User: The target is adventurous gliding motility protein CglE, from a Deltaproteobacteria bacterium.

Target sequence: MLLALLIAATPWLEMSGGPVFVGHGSASGSRGPMARIDLGIPLADRLAVEGWLSGYMSGPARAPGDTAVMSLGAGARFLMARFGSQTGFWAHAGAGWAPYVGYGGRSGPTAFAGALLSFQPFLKRFSLGVEADAYVWSNILGPDSAVGLAVLPYLRCSF

Starting minibinder: SLVDAYLFAATFFINLALMAFVFGPDSLDRAESYLDIAKSILREAEREVDKSDEDDDEKEGARRFIKFLRRIVDAFKRIVERRKRQ

Predicted starting complex, target first:
Amino acid sequence: MLLALLIAATPWLEMSGGPVFVGHGSASGSRGPMARIDLGIPLADRLAVEGWLSGYMSGPARAPGDTAVMSLGAGARFLMARFGSQTGFWAHAGAGWAPYVGYGGRSGPTAFAGALLSFQPFLKRFSLGVEADAYVWSNILGPDSAVGLAVLPYLRCSF
Amino acid sequence: SLVDAYLFAATFFINLALMAFVFGPDSLDRAESYLDIAKSILREAEREVDKSDEDDDEKEGARRFIKFLRRIVDAFKRIVERRKRQ
Repeated sequence: MLLALLIAATPWLEMSGGPVFVGHGSASGSRGPMARIDLGIPLADRLAVEGWLSGYMSGPARAPGDTAVMSLGAGARFLMARFGSQTGFWAHAGAGWAPYVGYGGRSGPTAFAGALLSFQPFLKRFSLGVEADAYVWSNILGPDSAVGLAVLPYLRCSF
Repeated sequence: SLVDAYLFAATFFINLALMAFVFGPDSLDRAESYLDIAKSILREAEREVDKSDEDDDEKEGARRFIKFLRRIVDAFKRIVERRKRQ
């Protein structure tokens, strides 16, 4: 019921997952899978706001065992260009908080910015695509900031 | 719709298979399992489309999407099998 109420209030649900490669900070060299869930509401033809949840399973962590980072927050998404009736190029950015970081117990802010290529070849309510996002995790993968590149295939369904 | 749920679920398991394939050298059996689950979900999606009351354009779009995902599953299974023989 609660999840259904949250979904019913939004014009899309988006699910993505793919690799992350961390290239800055004390966690440089870390890599692993990320998954995202995004719920969005268009405000205008080219502008939407979104709520998001991400999970990143950090590879070789500074501590023994897995390091899992879950973050949630809000953001905005802008349609930069359209290519025909089926293809769009978007930019988005968001910020939020990681209230729990695996074994280490760290918490801190998370932010991202990136671009999405969308394609609607089959049903108008579904968009397929790939997004590329730069993520920053502060005080989460270490006492400093970690910067990673996420490349995430996604599926979006509009209501 | 139930078809939409099946499409999301199948895509989710294809993505899990990708993650297992890329990050888990001992996870090829797991990747194969995820692809088998995705294939089963796509079979259920096809059955649901066939019995649904949707118009013909809606059904055709869904069938094309299911076919696309099935092609991806089949191709990915062949890649996983080749990697397992190495």

Expert: All structures and binding effects here are computed predictions, not measurements.

User: What happens when the binder carries Glu58Trp and Phe65Met?

Expert: Predicted affinity falls sharply, and the model cannot place this mutant reliably. Both positions lie in the binder's third helix, where Glu58 forms a salt bridge with target Arg125 and Phe65 rests against target Phe122, Phe126 and Leu128. Tryptophan has no charge to offer, and methionine replaces a rigid ring with a flexible chain. Either could be costly. The starting design remains the current lead.

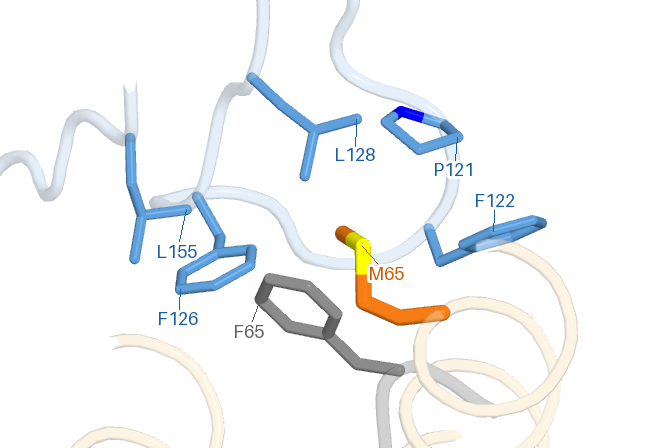
Binder Phe65Met near target Phe122, Phe126 and Leu128, with the old side chain gray, the new one orange and target residues blue. These views use one predicted model apiece and draw its polar contacts as dashes; the discussion ignores those that don't recur across predictions.

User: How about Leu7Ser with Phe23Tyr?

Expert: Predicted affinity decreases steeply, with no dependable binding mode. In the binder's first helix, Leu7 lies against target Phe126, while Phe23 meets target Pro19, Gly32 and Pro33. Serine gives up most of leucine's nonpolar surface, whereas tyrosine keeps the ring and adds a hydroxyl. Serine is the more drastic change, though the pair cannot be separated here.

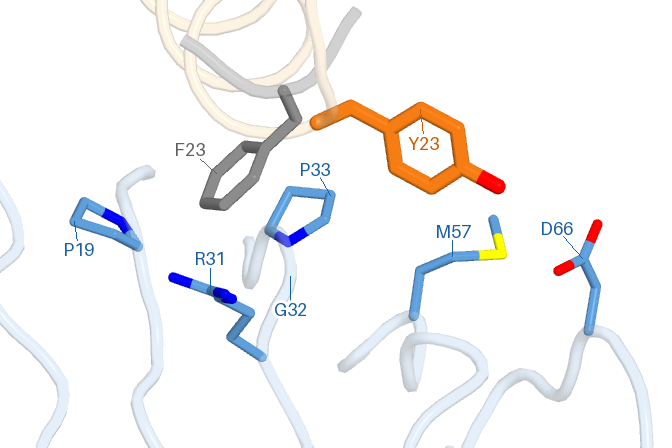
Binder Phe23Tyr near target Pro19, Gly32 and Pro33.

User: And Asp4Met together with Met19Ile?

Expert: There is a large fall in predicted affinity, and the binder's position becomes uncertain. Its Asp4, early in the first helix, touches target Arg125 and Phe126 and forms a salt bridge with the arginine, which methionine cannot do. Binder Met19 contacts target Pro33, and the shorter, branched isoleucine may fit there differently. Neither substitution is kept.

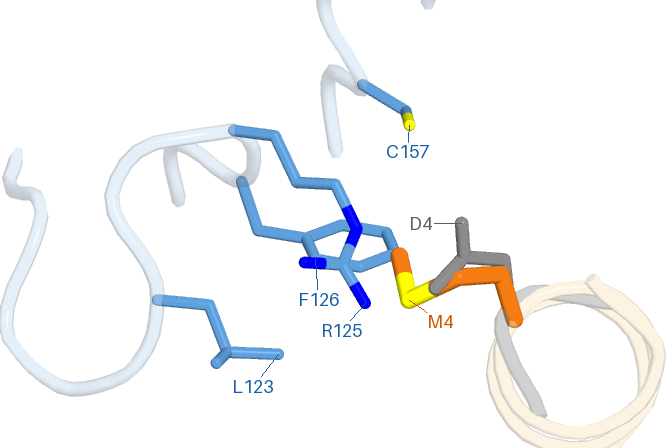
Binder Asp4Met, overlaid on the starting pose, near target Arg125 and Phe126.

User: What do Asp4Ser and Phe12Leu do?

Expert: Predicted affinity again falls a long way, and no trustworthy complex emerges. Serine is polar but neutral, so the salt bridge from binder Asp4 to target Arg125 is again impossible. Leucine also reshapes the first-helix contact between binder Phe12 and target Met15. The missing charge is a common thread with the previous mutant, which suggests that it matters without proving it.

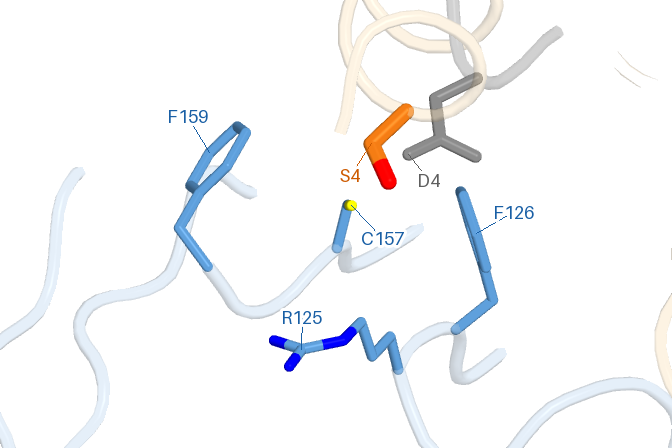
Binder Asp4Ser near target Arg125 and Phe126.

User: What about Phe8Trp plus Arg64Phe?

Expert: This pair decreases predicted affinity greatly and leaves the docking unresolved. Binder Phe8 sits among target Met15, Phe126, Leu155 and Cys157, where a larger ring might be crowded. On the third helix, binder Arg64 lies against target Phe122 and hydrogen bonds to the backbone of target Pro121. A phenylalanine side chain cannot donate that bond.

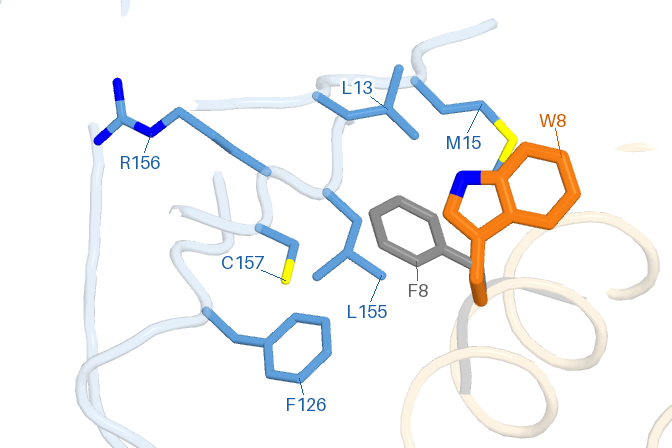
Binder Phe8Trp, overlaid on the starting pose, near target Met15, Phe126, Leu155 and Cys157.

User: How does Leu7Tyr with Arg64His fare?

Expert: Predicted affinity falls heavily, again without a credible placement. Tyrosine puts a bulky, polar-tipped ring where binder Leu7 meets target Phe126. Histidine can donate a hydrogen bond, but it is shorter than binder Arg64 and may not reach target Pro121. The starting design is still the current lead.

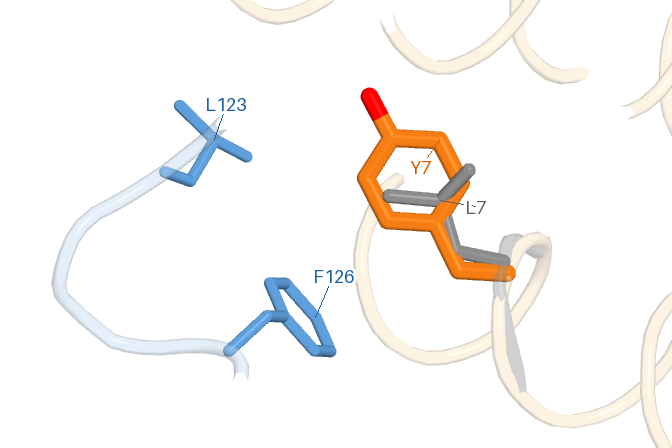
Binder Leu7Tyr, overlaid on the starting pose, near target Leu123 and Phe126.

User: What is the effect of Phe12Ala and Asn15His?

Expert: Predicted affinity rises, and this mutant becomes the current lead. Binder Ala12 still touches target Met15, so that contact does not need a ring. A helical turn away, binder Asn15 was hydrogen bonded to the backbone of target Gly17. His15 stays against that glycine but also contacts target Pro153 and bonds to its backbone instead. Glycine leaves room for a flat ring, and the smaller alanine may let the helix settle, but neither substitution can be credited alone.

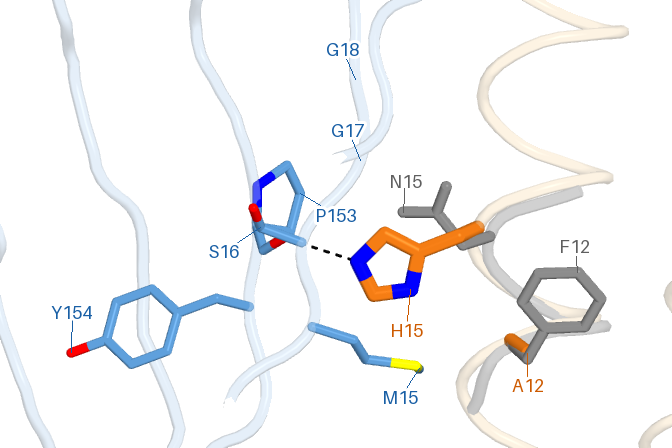
Binder Asn15His and Phe12Ala near target Met15, Gly17 and Pro153.

User: Building on that, what about Phe8Glu and Met19Gln?

Expert: A steep decrease in predicted affinity follows, with no reliable fit to the target. Glutamate brings a charge into the nonpolar surroundings of binder Phe8, which include target Met15 and Leu155. Glutamine puts an amide where binder Met19 touches target Pro33. Burying polar groups without partners is generally costly, a plausible explanation here.

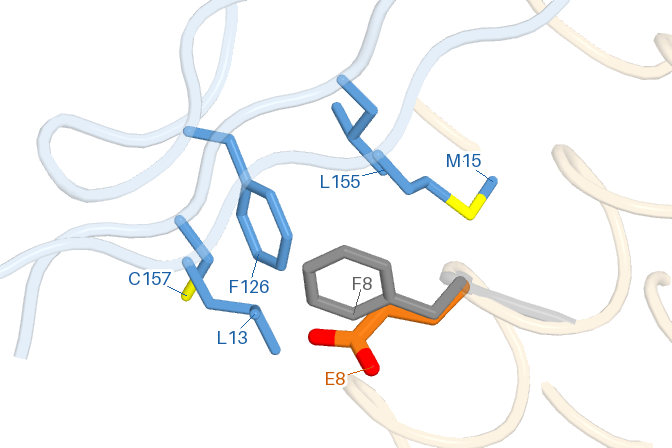
Binder Phe8Glu, overlaid on the earlier pose, near target Met15, Phe126 and Leu155.

User: And if the binder takes His15Gln and Phe65Val?

Expert: Predicted affinity falls far below that of the current lead, and the pose is uncertain. Glutamine can hydrogen bond, but it lacks the ring that binder His15 sets against target Gly17 and Pro153. Valine is probably too small to cover the patch under binder Phe65, which now spans target Phe122, Phe126, Leu128 and Leu155.

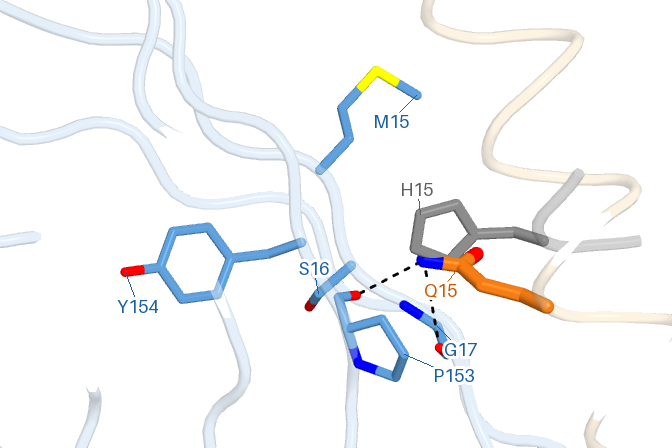
Binder His15Gln near target Gly17, Pro153 and Tyr154.

User: What comes of Asp26Glu with Phe68Ile?

Expert: The mutant shows a large decrease in predicted affinity and cannot be docked convincingly. Binder Asp26 is in a loop with no lasting target contact, whereas Phe68, in the third helix, leans on target Phe122. Losing that aromatic pairing is the more direct explanation, although an effect on the binder's loop remains possible.

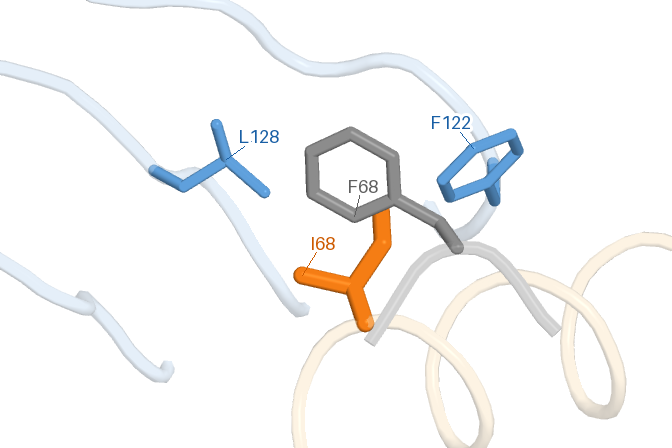
Binder Phe68Ile near target Phe122 and Leu128.

User: How about Arg64Leu combined with Phe65Met?

Expert: Predicted affinity falls markedly, leaving no well-defined complex. Leucine cannot make the hydrogen bond from binder Arg64 to target Pro121, and methionine removes the binder's Phe65 ring from the patch around target Phe122 and Phe126. Both mutants containing Met65 fare badly, hinting that nonpolar character is not enough, but each has a second substitution.

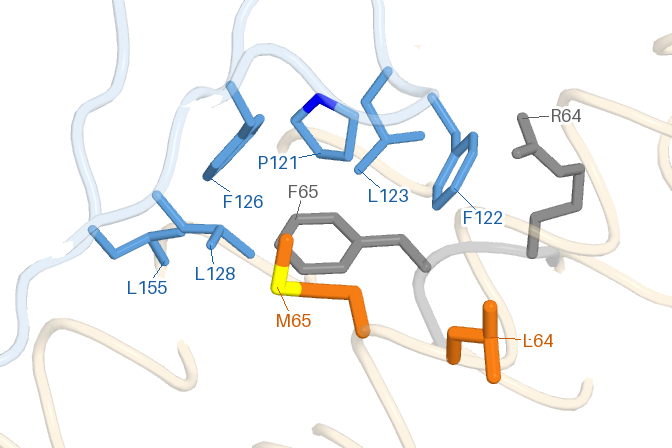
Binder Phe65Met and Arg64Leu near target Pro121, Phe122, Phe126 and Leu128.

User: What do Ala62Gly and Phe68Leu give?

Expert: They give a large fall in predicted affinity, with the binding mode in doubt. Binder Ala62 only grazes target Leu123, but glycine tends to destabilize helices and could loosen the third one. Leucine, like isoleucine earlier, takes away the ring that binder Phe68 presents to target Phe122. The current lead is unchanged.

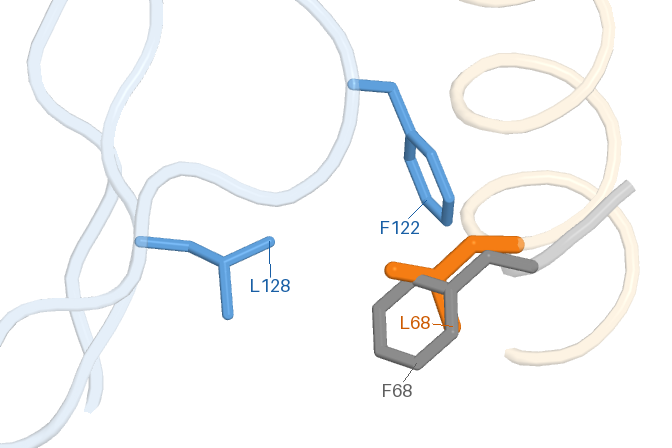
Binder Phe68Leu near target Phe122 and Leu128.

User: What happens with Leu7Ile and Asp57Glu?

Expert: Predicted affinity increases strongly, making this the current lead. Binder Ile7 touches target Phe126 just as leucine did, and binder position 57, in the third helix, has no persistent target contact with either acid, so local contacts do not explain the gain.

There are shifts elsewhere. Binder His15, Leu18 and Val22 pick up target Ser16, Gly18 and Pro19, respectively. Binder Phe8 leaves target Phe126, His15 loses its nonpolar contact with target Pro153, and Phe23 leaves target Pro19. Isoleucine may reseat the first helix, or glutamate, which suits helices better than aspartate, may steady the third.

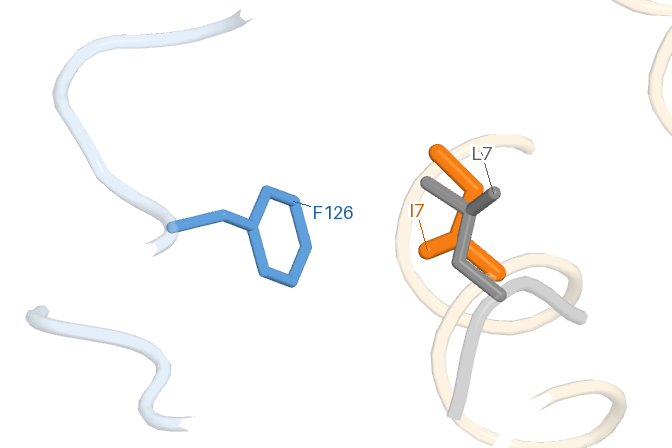
Binder Leu7Ile beside target Phe126.

User: What about Phe23Tyr with Arg64Lys?

Expert: Predicted affinity is essentially unchanged, so neither is carried forward. Binder Tyr23 meets the same target residues as Phe23 now does: Pro33, Met57, Gly59 and Pro60. Binder Lys64 stays against target Phe122 but loses the hydrogen bond to target Pro121. That bond therefore seems dispensable here, and the long, positive side chain may matter more. Tolerance of tyrosine also points toward Leu7Ser as the problem in the earlier pairing, though the background differs.

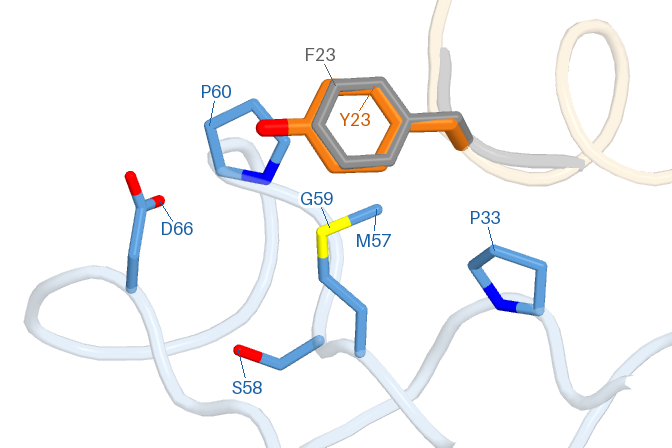
Binder Phe23Tyr near target Pro33, Met57, Gly59 and Pro60.

User: And Met19Leu with Phe23Tyr?

Expert: Predicted affinity rises, and both substitutions join the current lead. Binder Met19 touched target Pro33 and Ala35, whereas Leu19 keeps Pro33 and trades Ala35 for Gly17. Binder Tyr23 retains the contacts of phenylalanine. Leucine may fit this shallow surface more snugly, and unlike the isoleucine and glutamine tried earlier, it is both nonpolar and unbranched next to the backbone. Still, it is never tested apart from the tyrosine.

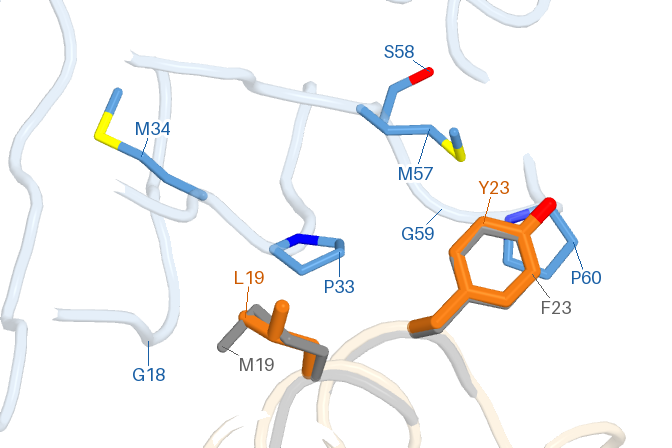
Binder Phe23Tyr and Met19Leu near target Pro33, Met57, Gly59 and Pro60.

User: Which design comes out best overall?

Expert: This last mutant does, with a confidently modelled interface and a large increase in predicted affinity over the start. It carries Leu7Ile, Phe12Ala, Asn15His, Met19Leu, Phe23Tyr and Asp57Glu.

Final sequence: SLVDAYIFAATAFIHLALLAFVYGPDSLDRAESYLDIAKSILREAEREVDKSDEDDEEKEGARRFIKFLRRIVDAFKRIVERRKRQ

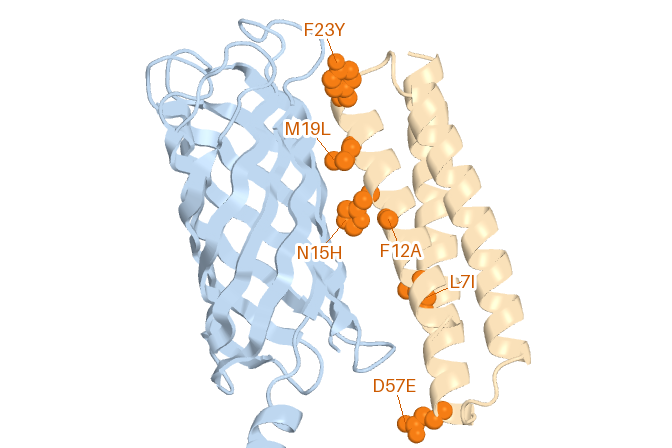
The whole final complex, with the target pale blue, the binder pale orange and side chains that differ from the start as orange spheres.

User: What does this target want from a binder?

Expert: The predictions favor a largely nonpolar first helix lying across the target's strands. That means binder Ile7 against target Phe126, Phe8 against target Leu13 and Met15, and Thr11 against target Met15 and Leu155. They favor a small Ala12 paired with His15, which bonds to the backbone of target Pro153. Farther along, binder Leu18, Leu19, Val22 and an aromatic ring at 23 cover the glycine- and proline-rich surface around target Gly18 and Pro33.

On the third helix, they favor binder Phe65 and Phe68 against the hydrophobic patch around target Phe122, with arginine or lysine at 64. Acidic side chains at binder positions 4 and 58 pair with target Arg125, and Glu57 is retained despite lying off the interface.

They disfavor mutants that remove those acids, replace the rings at 8, 65 or 68, put serine or tyrosine at 7, or bring polar side chains onto the nonpolar patches. Since every substitution comes paired with another, each preference for a single position remains an inference.